Student: The target is bacterial phosphoribosyl-AMP cyclohydrolase: MTLDFAKGNGLIPAIVQDADNGEVLMLGYMNEESLKKTLETGLATYWSRSRQELWCKGETSGHFQHVQEIRYDCDEDTLLVKVHQDGAACHTGHRSCFYRVLEEMEWKN

The starting minibinder is: MLRRLLARIRREIPYVRDADIRRMHRIRLAWLERLVAEGGDEAEIYRLARQAYRRLRAVLAREAAQ

This is the structural model for those sequences.
Amino acid sequence: MTLDFAKGNGLIPAIVQDADNGEVLMLGYMNEESLKKTLETGLATYWSRSRQELWCKGETSGHFQHVQEIRYDCDEDTLLVKVHQDGAACHTGHRSCFYRVLEEMEWKN
Amino acid sequence: MLRRLLARIRREIPYVRDADIRRMHRIRLAWLERLVAEGGDEAEIYRLARQAYRRLRAVLAREAAQ
């Protein structure tokens, strides 16, 4: 079976999960080239649409993502990347990028 | 067994021609060595080192075919 890059116009979303505690750390995007480099090196490498280039998470911060396992979903259009995460995954210094809570809104009648 | 595997990985990384891939393999090796130094579970570290070596061997084979 082949991963469905076509559905996402050449990109597949990758849910990144802490292999040690199960926490969801971030969402990234991979094209075929970035997935290939991830598989060849064991370091999570993503595609940046804004920069039109590969980026290996951690090259600037030292906070690399060491791949333990990659799973894909039943529609073959989403990846789950389990990593041993060096330091914080978020540029803000938080371990996870998902540290803010969306507050409830009051509904007007 | 683990030490021999890590030593083999270290010796073979320089043969990777692609500089980015070579650097990334060094980063992963350094991480594995840090796990050993911190007293991690040797069986788990060995499994991870086996994965690293398989990835390294695949790269070397691909480059040799170019």

Tutor: Every structure and effect on binding discussed here comes from computation rather than experiment.

Student: Binder D20 forms a salt bridge with target K37, and binder M24 nestles among target K37, T41, L43 and C56. How does D20E/M24K fare against the starting design?

Tutor: It is predicted to fare far worse, with no reliable placement on the target. Lysine may bring an unwelcome charge beside K37, though either substitution could be responsible.

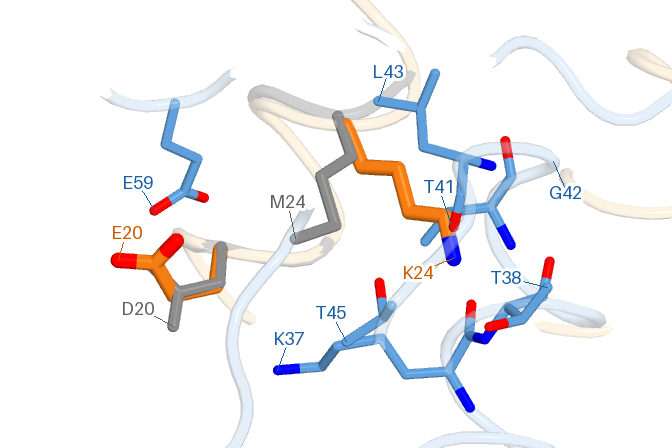
D20E/M24K on the earlier pose near target K37, T41 and L43, with old side chains gray, new ones orange and target residues blue. Here and below, any dashes link polar atoms that lie close in one sampled model; only those that persist from model to model count as bonds in the text.

Student: Binder W31 rests against target H66 and H84, and binder V59 against target E40. Would W31N/V59R lose grip?

Tutor: Yes, its predicted grip loosens greatly, and no convincing complex emerges. Asparagine probably cannot replace the broad ring covering those histidines.

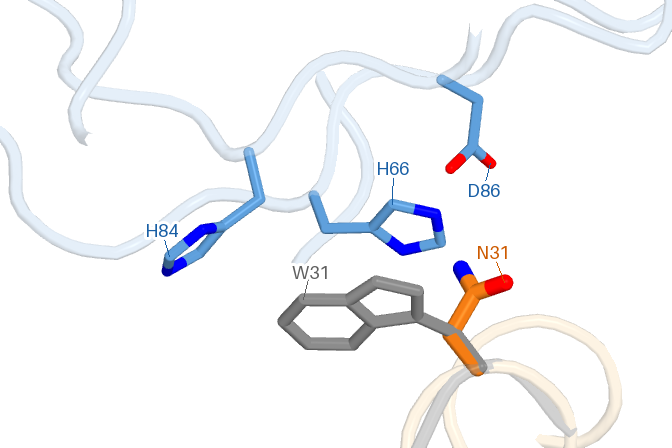
W31N on the earlier pose, near target H66, H84 and D86.

Student: Binder L48 only grazes target Q68 and H84. How does L48M affect the thermodynamic favourability of binding?

Tutor: Computed favourability drops sharply, and the binder's placement becomes uncertain. Such faint contacts don't explain that loss.

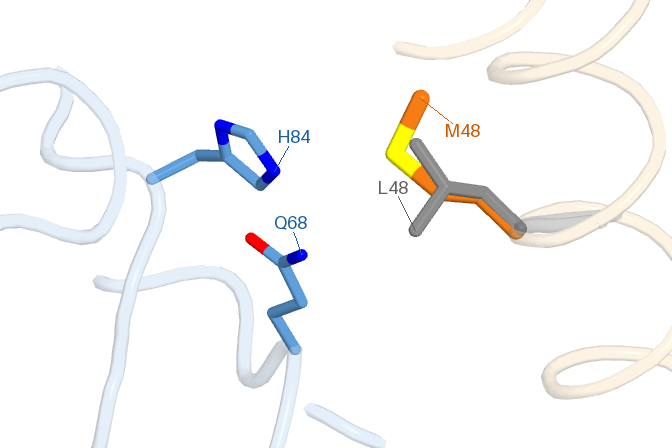
L48M on the earlier pose, near target Q68 and H84.

Student: Binder I21 and M24 both touch target T41. True or false: I21L/M24L and the running best bind about equally?

Tutor: False; predicted binding is far worse, without a dependable pose. Both positions stay hydrophobic, which suggests that shape matters here.

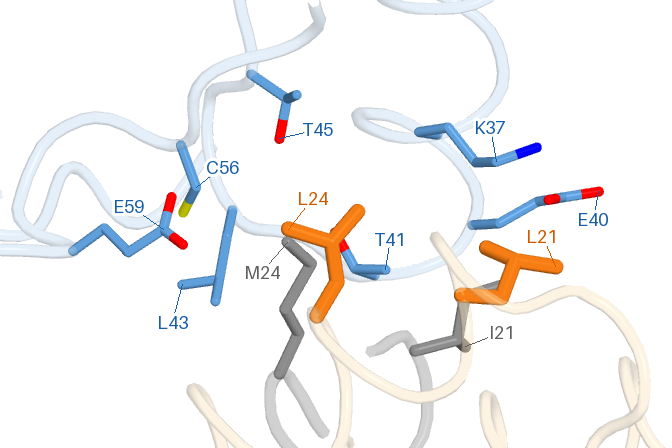
I21L/M24L near target T41, L43 and C56.

Student: Binder R28 hydrogen-bonds to the target backbone at G42 and V67, as binder R55 does at L39. Does R28P/R55K tighten or loosen binding?

Tutor: It loosens greatly in the prediction, with no clear docking. Proline may disrupt the binder's second helix, and lysine offers fewer hydrogen-bonding options than arginine.

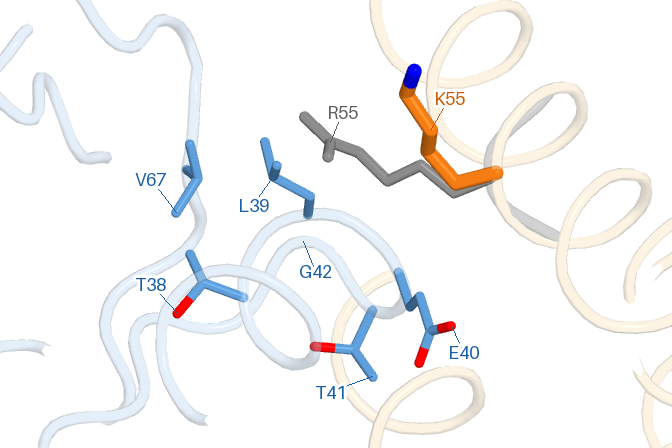
R55K on the earlier pose, near target L39, E40 and G42.

Student: Binder I27 lies against target L43 and F64. Is binding with I27V increased, decreased or unchanged?

Tutor: Decreased, as modelled. Valine keeps both partners, but binder Q51 loses its hydrogen bond to the backbone of target Q68, perhaps through subtly altered seating.

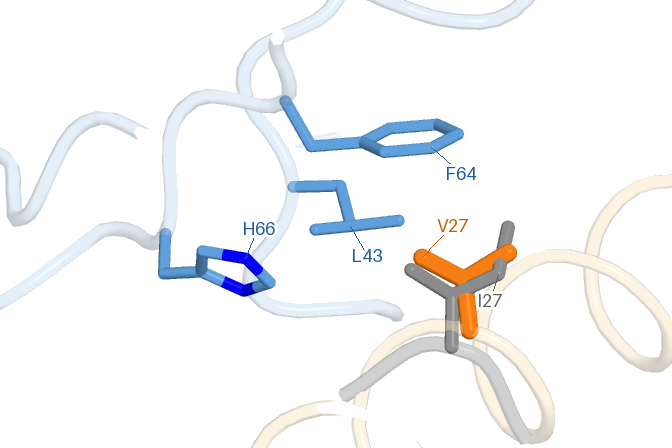
I27V near target L43, F64 and H66.

Student: W31N/Q51T replaces that glutamine and the ring against target H66 and H84. How does it fare?

Tutor: Far worse by prediction, with no trustworthy pose. The shorter side chains may fall short of their partners. The starting design remains the running best.

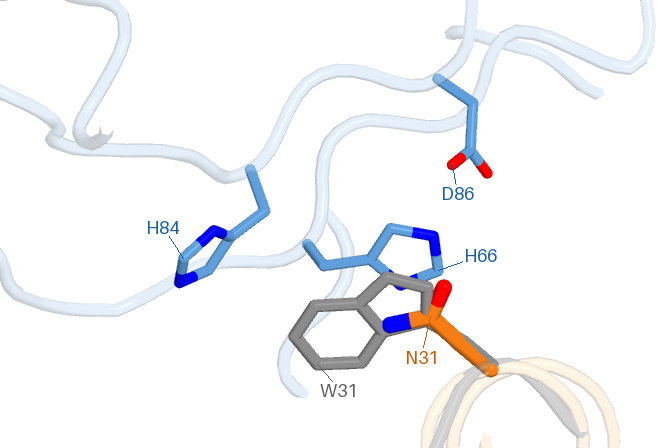
W31N on the earlier pose, beside target H66, H84 and D86.

Student: I27T/R28N changes the binder residue touching target L43 and F64, and the one bonding to target G42 and V67. Would it lose grip?

Tutor: No, its predicted grip tightens greatly, making it the running best. Binder T27 keeps the packing, and N28 hydrogen-bonds to target H66. Binder R55 moves its backbone bond from target L39 to V67, while binder L48 settles against target Q68. Removing R28 may free V67 for R55, but neither substitution can be credited alone.

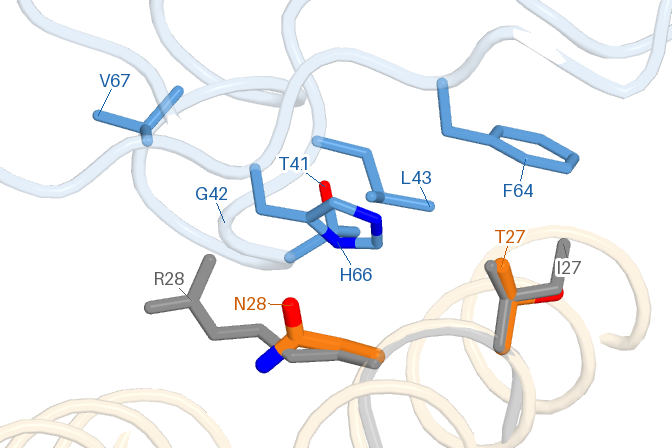
I27T/R28N near target L43, F64, H66 and V67.

Student: In this new running best, binder M24 still touches target K37, T41, L43 and C56. How does M24D affect the favourability of binding?

Tutor: Computed favourability plunges, leaving no credible pose. Burying a short, charged side chain in that partly nonpolar patch is probably costly.

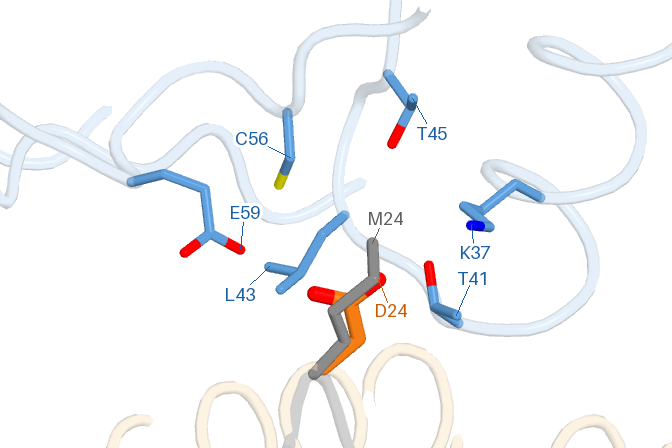
M24D on the earlier pose, near target K37, T41, L43 and C56.

Student: M24I/Q51E replaces that methionine and the glutamine bonded to target Q68. True or false: it binds about as well as the running best?

Tutor: False; it is predicted to bind worse. Binder I24 loses target K37, and binder E51 finds no lasting partner, plausibly because glutamate's side chain cannot donate a hydrogen bond. The pose shifts: binder H25 leaves target E40 and T41, while binder D18 pairs with target K37 but approaches the like-charged E40.

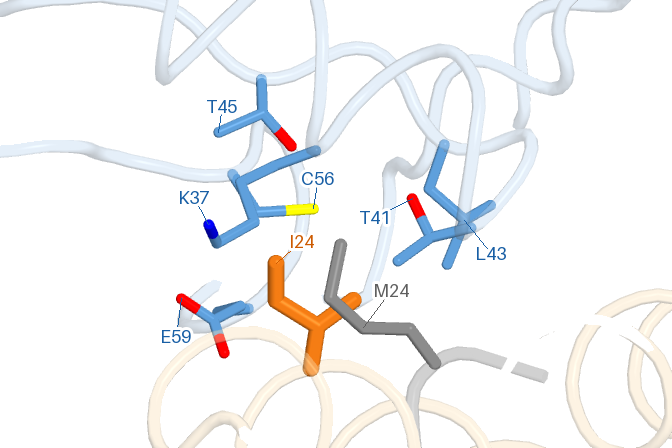
M24I near target K37, T41, L43 and C56.

Student: Binder Q51 and R55 bond to the target backbone at Q68 and V67. Does Q51R/R55F tighten or loosen binding?

Tutor: It loosens greatly, judging by the prediction, and no firm pose appears. Phenylalanine cannot supply the V67 bond, and arginine may fit poorly at 51.

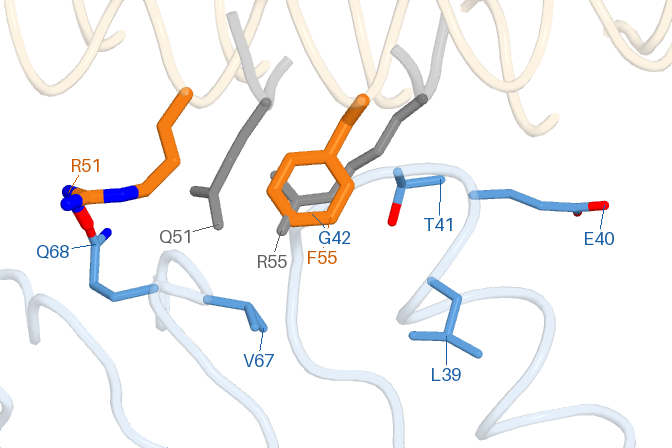
Q51R/R55F near target E40, G42, V67 and Q68.

Student: Binder R55 also leans on target E40 and G42, while binder R62 forms a salt bridge with E40, near target K36. How would you classify binding with R55W/R62K?

Tutor: Greatly decreased in the model, with placement unresolved. Lysine retains the charge, so bulky tryptophan is the likelier cause, though unproven.

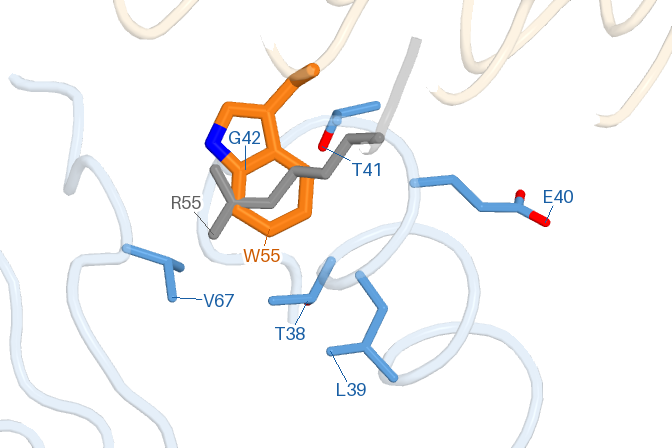
R55W near target E40, G42 and V67.

Student: Binder R23 forms a salt bridge with target E59, and binder N28 bonds to target H66. How does R23L/N28R fare?

Tutor: Far worse by prediction, without a reliable pose. Leucine cannot keep the salt bridge, and the restored arginine might compete with binder R55.

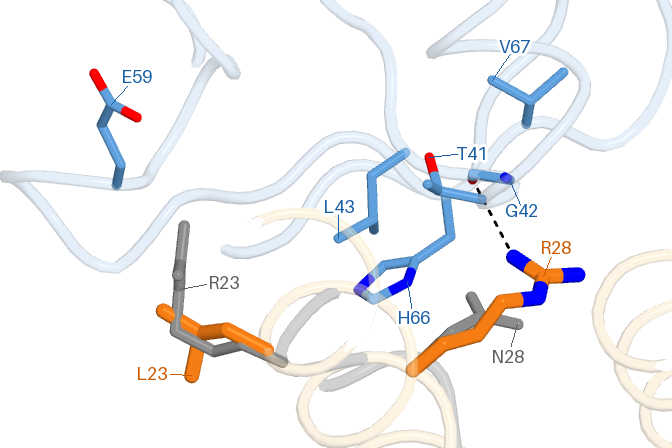
R23L/N28R near target E59, H66 and V67.

Student: M24I/R55F replaces the methionine against target K37 and L43, and the arginine bonded to target V67. Would it lose grip?

Tutor: Yes, its modelled grip loosens greatly. In a shifted pose, binder I24 touches only target T41 and C56. Binder F55 covers target E40, T41 and G42 but lacks the backbone bond. Both losses probably contribute.

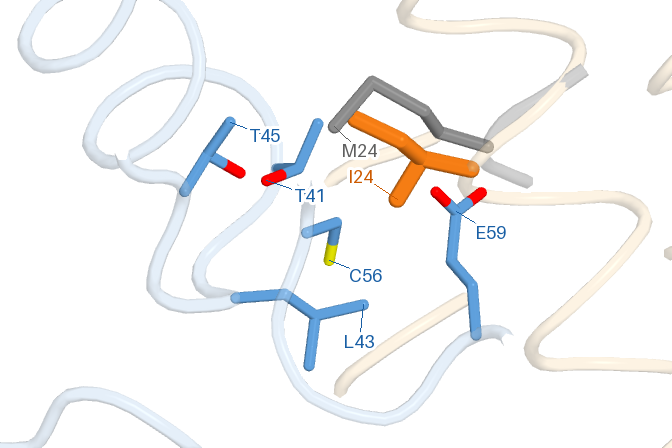
M24I near target T41, L43 and C56, with the old binder laid onto the new pose.

Student: With T27 and N28 in place, binder L48 rests against target Q68. How does L48M affect the favourability of binding here?

Tutor: Computed favourability goes up, and this design becomes the running best. Methionine touches the same Q68, so the contacts don't explain the gain. Since this substitution hurts the starting design, its flexible chain may suit only the rearranged interface.

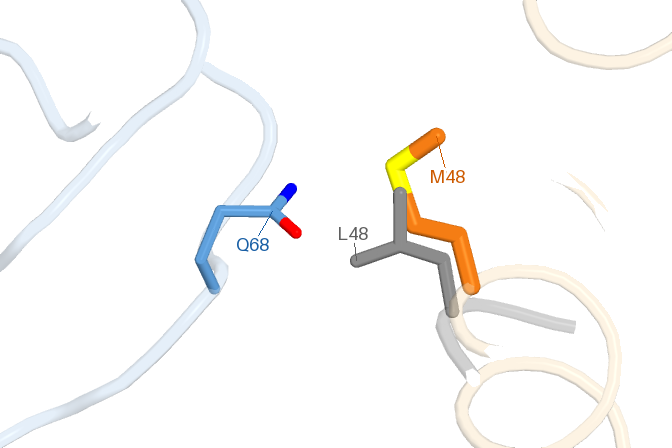
L48M beside target Q68.

Student: Binder T27 touches target L43 and F64. True or false: T27Y and the new running best bind about equally?

Tutor: False; the variant is expected to bind worse. Tyrosine keeps both partners and also reaches target E59, but its ring may be too bulky to sit comfortably.

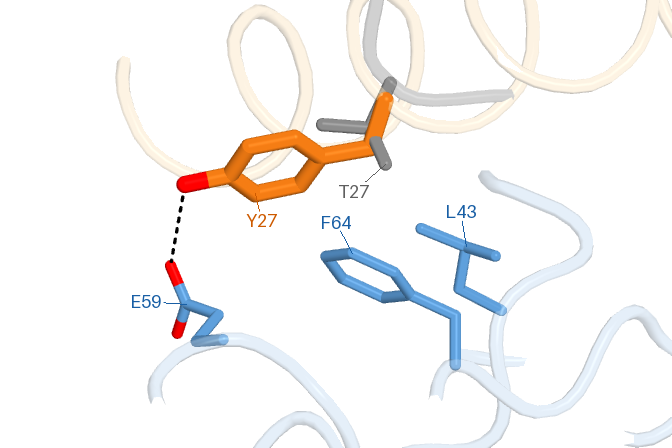
T27Y near target L43, E59 and F64.

Student: Binder M24 still sits among target K37, T41, L43 and C56. Does M24I alone tighten or loosen binding?

Tutor: Predicted binding loosens greatly, with no convincing pose. This isolates position 24, and suggests that methionine's long, unbranched chain fits where branched isoleucine struggles.

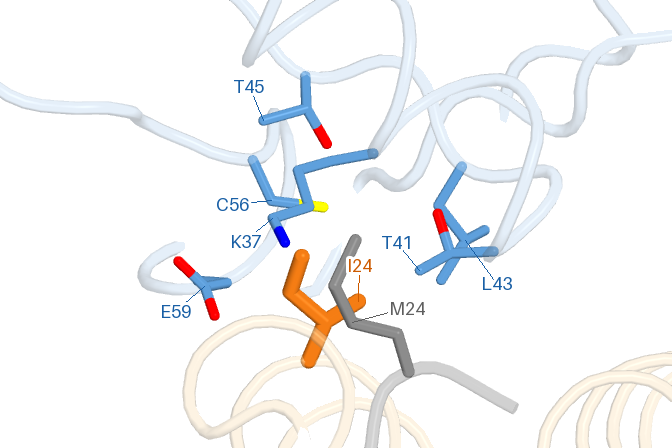
M24I beside target K37, T41, L43 and C56.

Student: Binder I21 and R55 both touch target T41, and R55 bonds to target V67. Is binding with I21K/R55H increased, decreased or unchanged?

Tutor: Greatly decreased, as computed, and the docking is uncertain. Lysine adds charge at a packing position, and histidine is probably too short for the backbone bond.

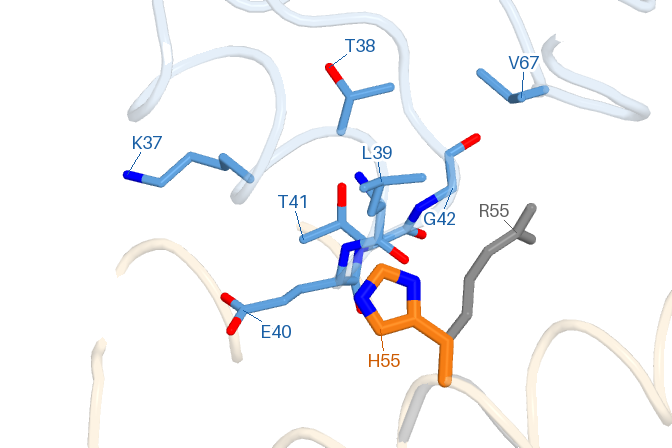
R55H on the earlier pose, near target E40, T41, G42 and V67.

Student: Which design is best overall?

Tutor: I27T/R28N/L48M, predicted to bind far better than the start, with a confidently modelled interface: MLRRLLARIRREIPYVRDADIRRMHRTNLAWLERLVAEGGDEAEIYRMARQAYRRLRAVLAREAAQ

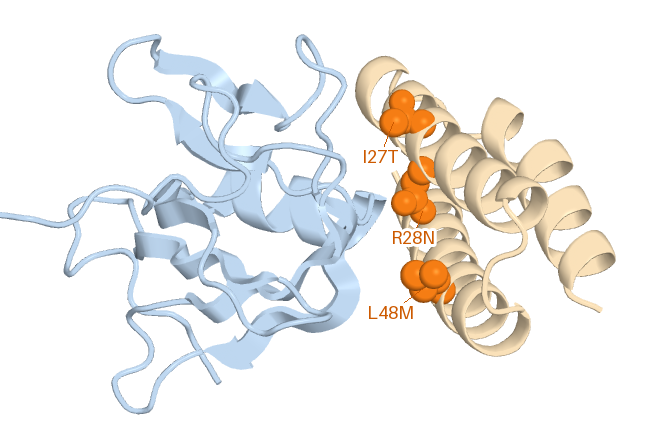
The final complex, with the target pale blue, the binder pale orange and the I27T/R28N/L48M side chains as orange spheres.

Student: What does this target want from a binder?

Tutor: On the binder's second helix, the predictions favour methionine at 24 against target K37, T41, L43 and C56. They also favour compact threonine at 27, against target L43 and F64, paired with asparagine at 28, bonding to target H66.

On the third helix, they favour hydrogen-bond donors for the target backbone, glutamine at 51 and arginine at 55, plus methionine at 48 once T27 and N28 are present.

The best design also keeps hydrophobic I21, aromatic W31, and salt bridges from binder D20, R23, R34 and R62 to target K37, E59, D86 and E40, respectively. None of these, nor Q51 or R55, is changed alone, so their individual importance is inferred.

The predictions argue against branched or charged residues at 24, valine or tyrosine at 27, and giving up W31 or R55. Even a conservative substitution can be costly, and its effect can reverse when other positions change.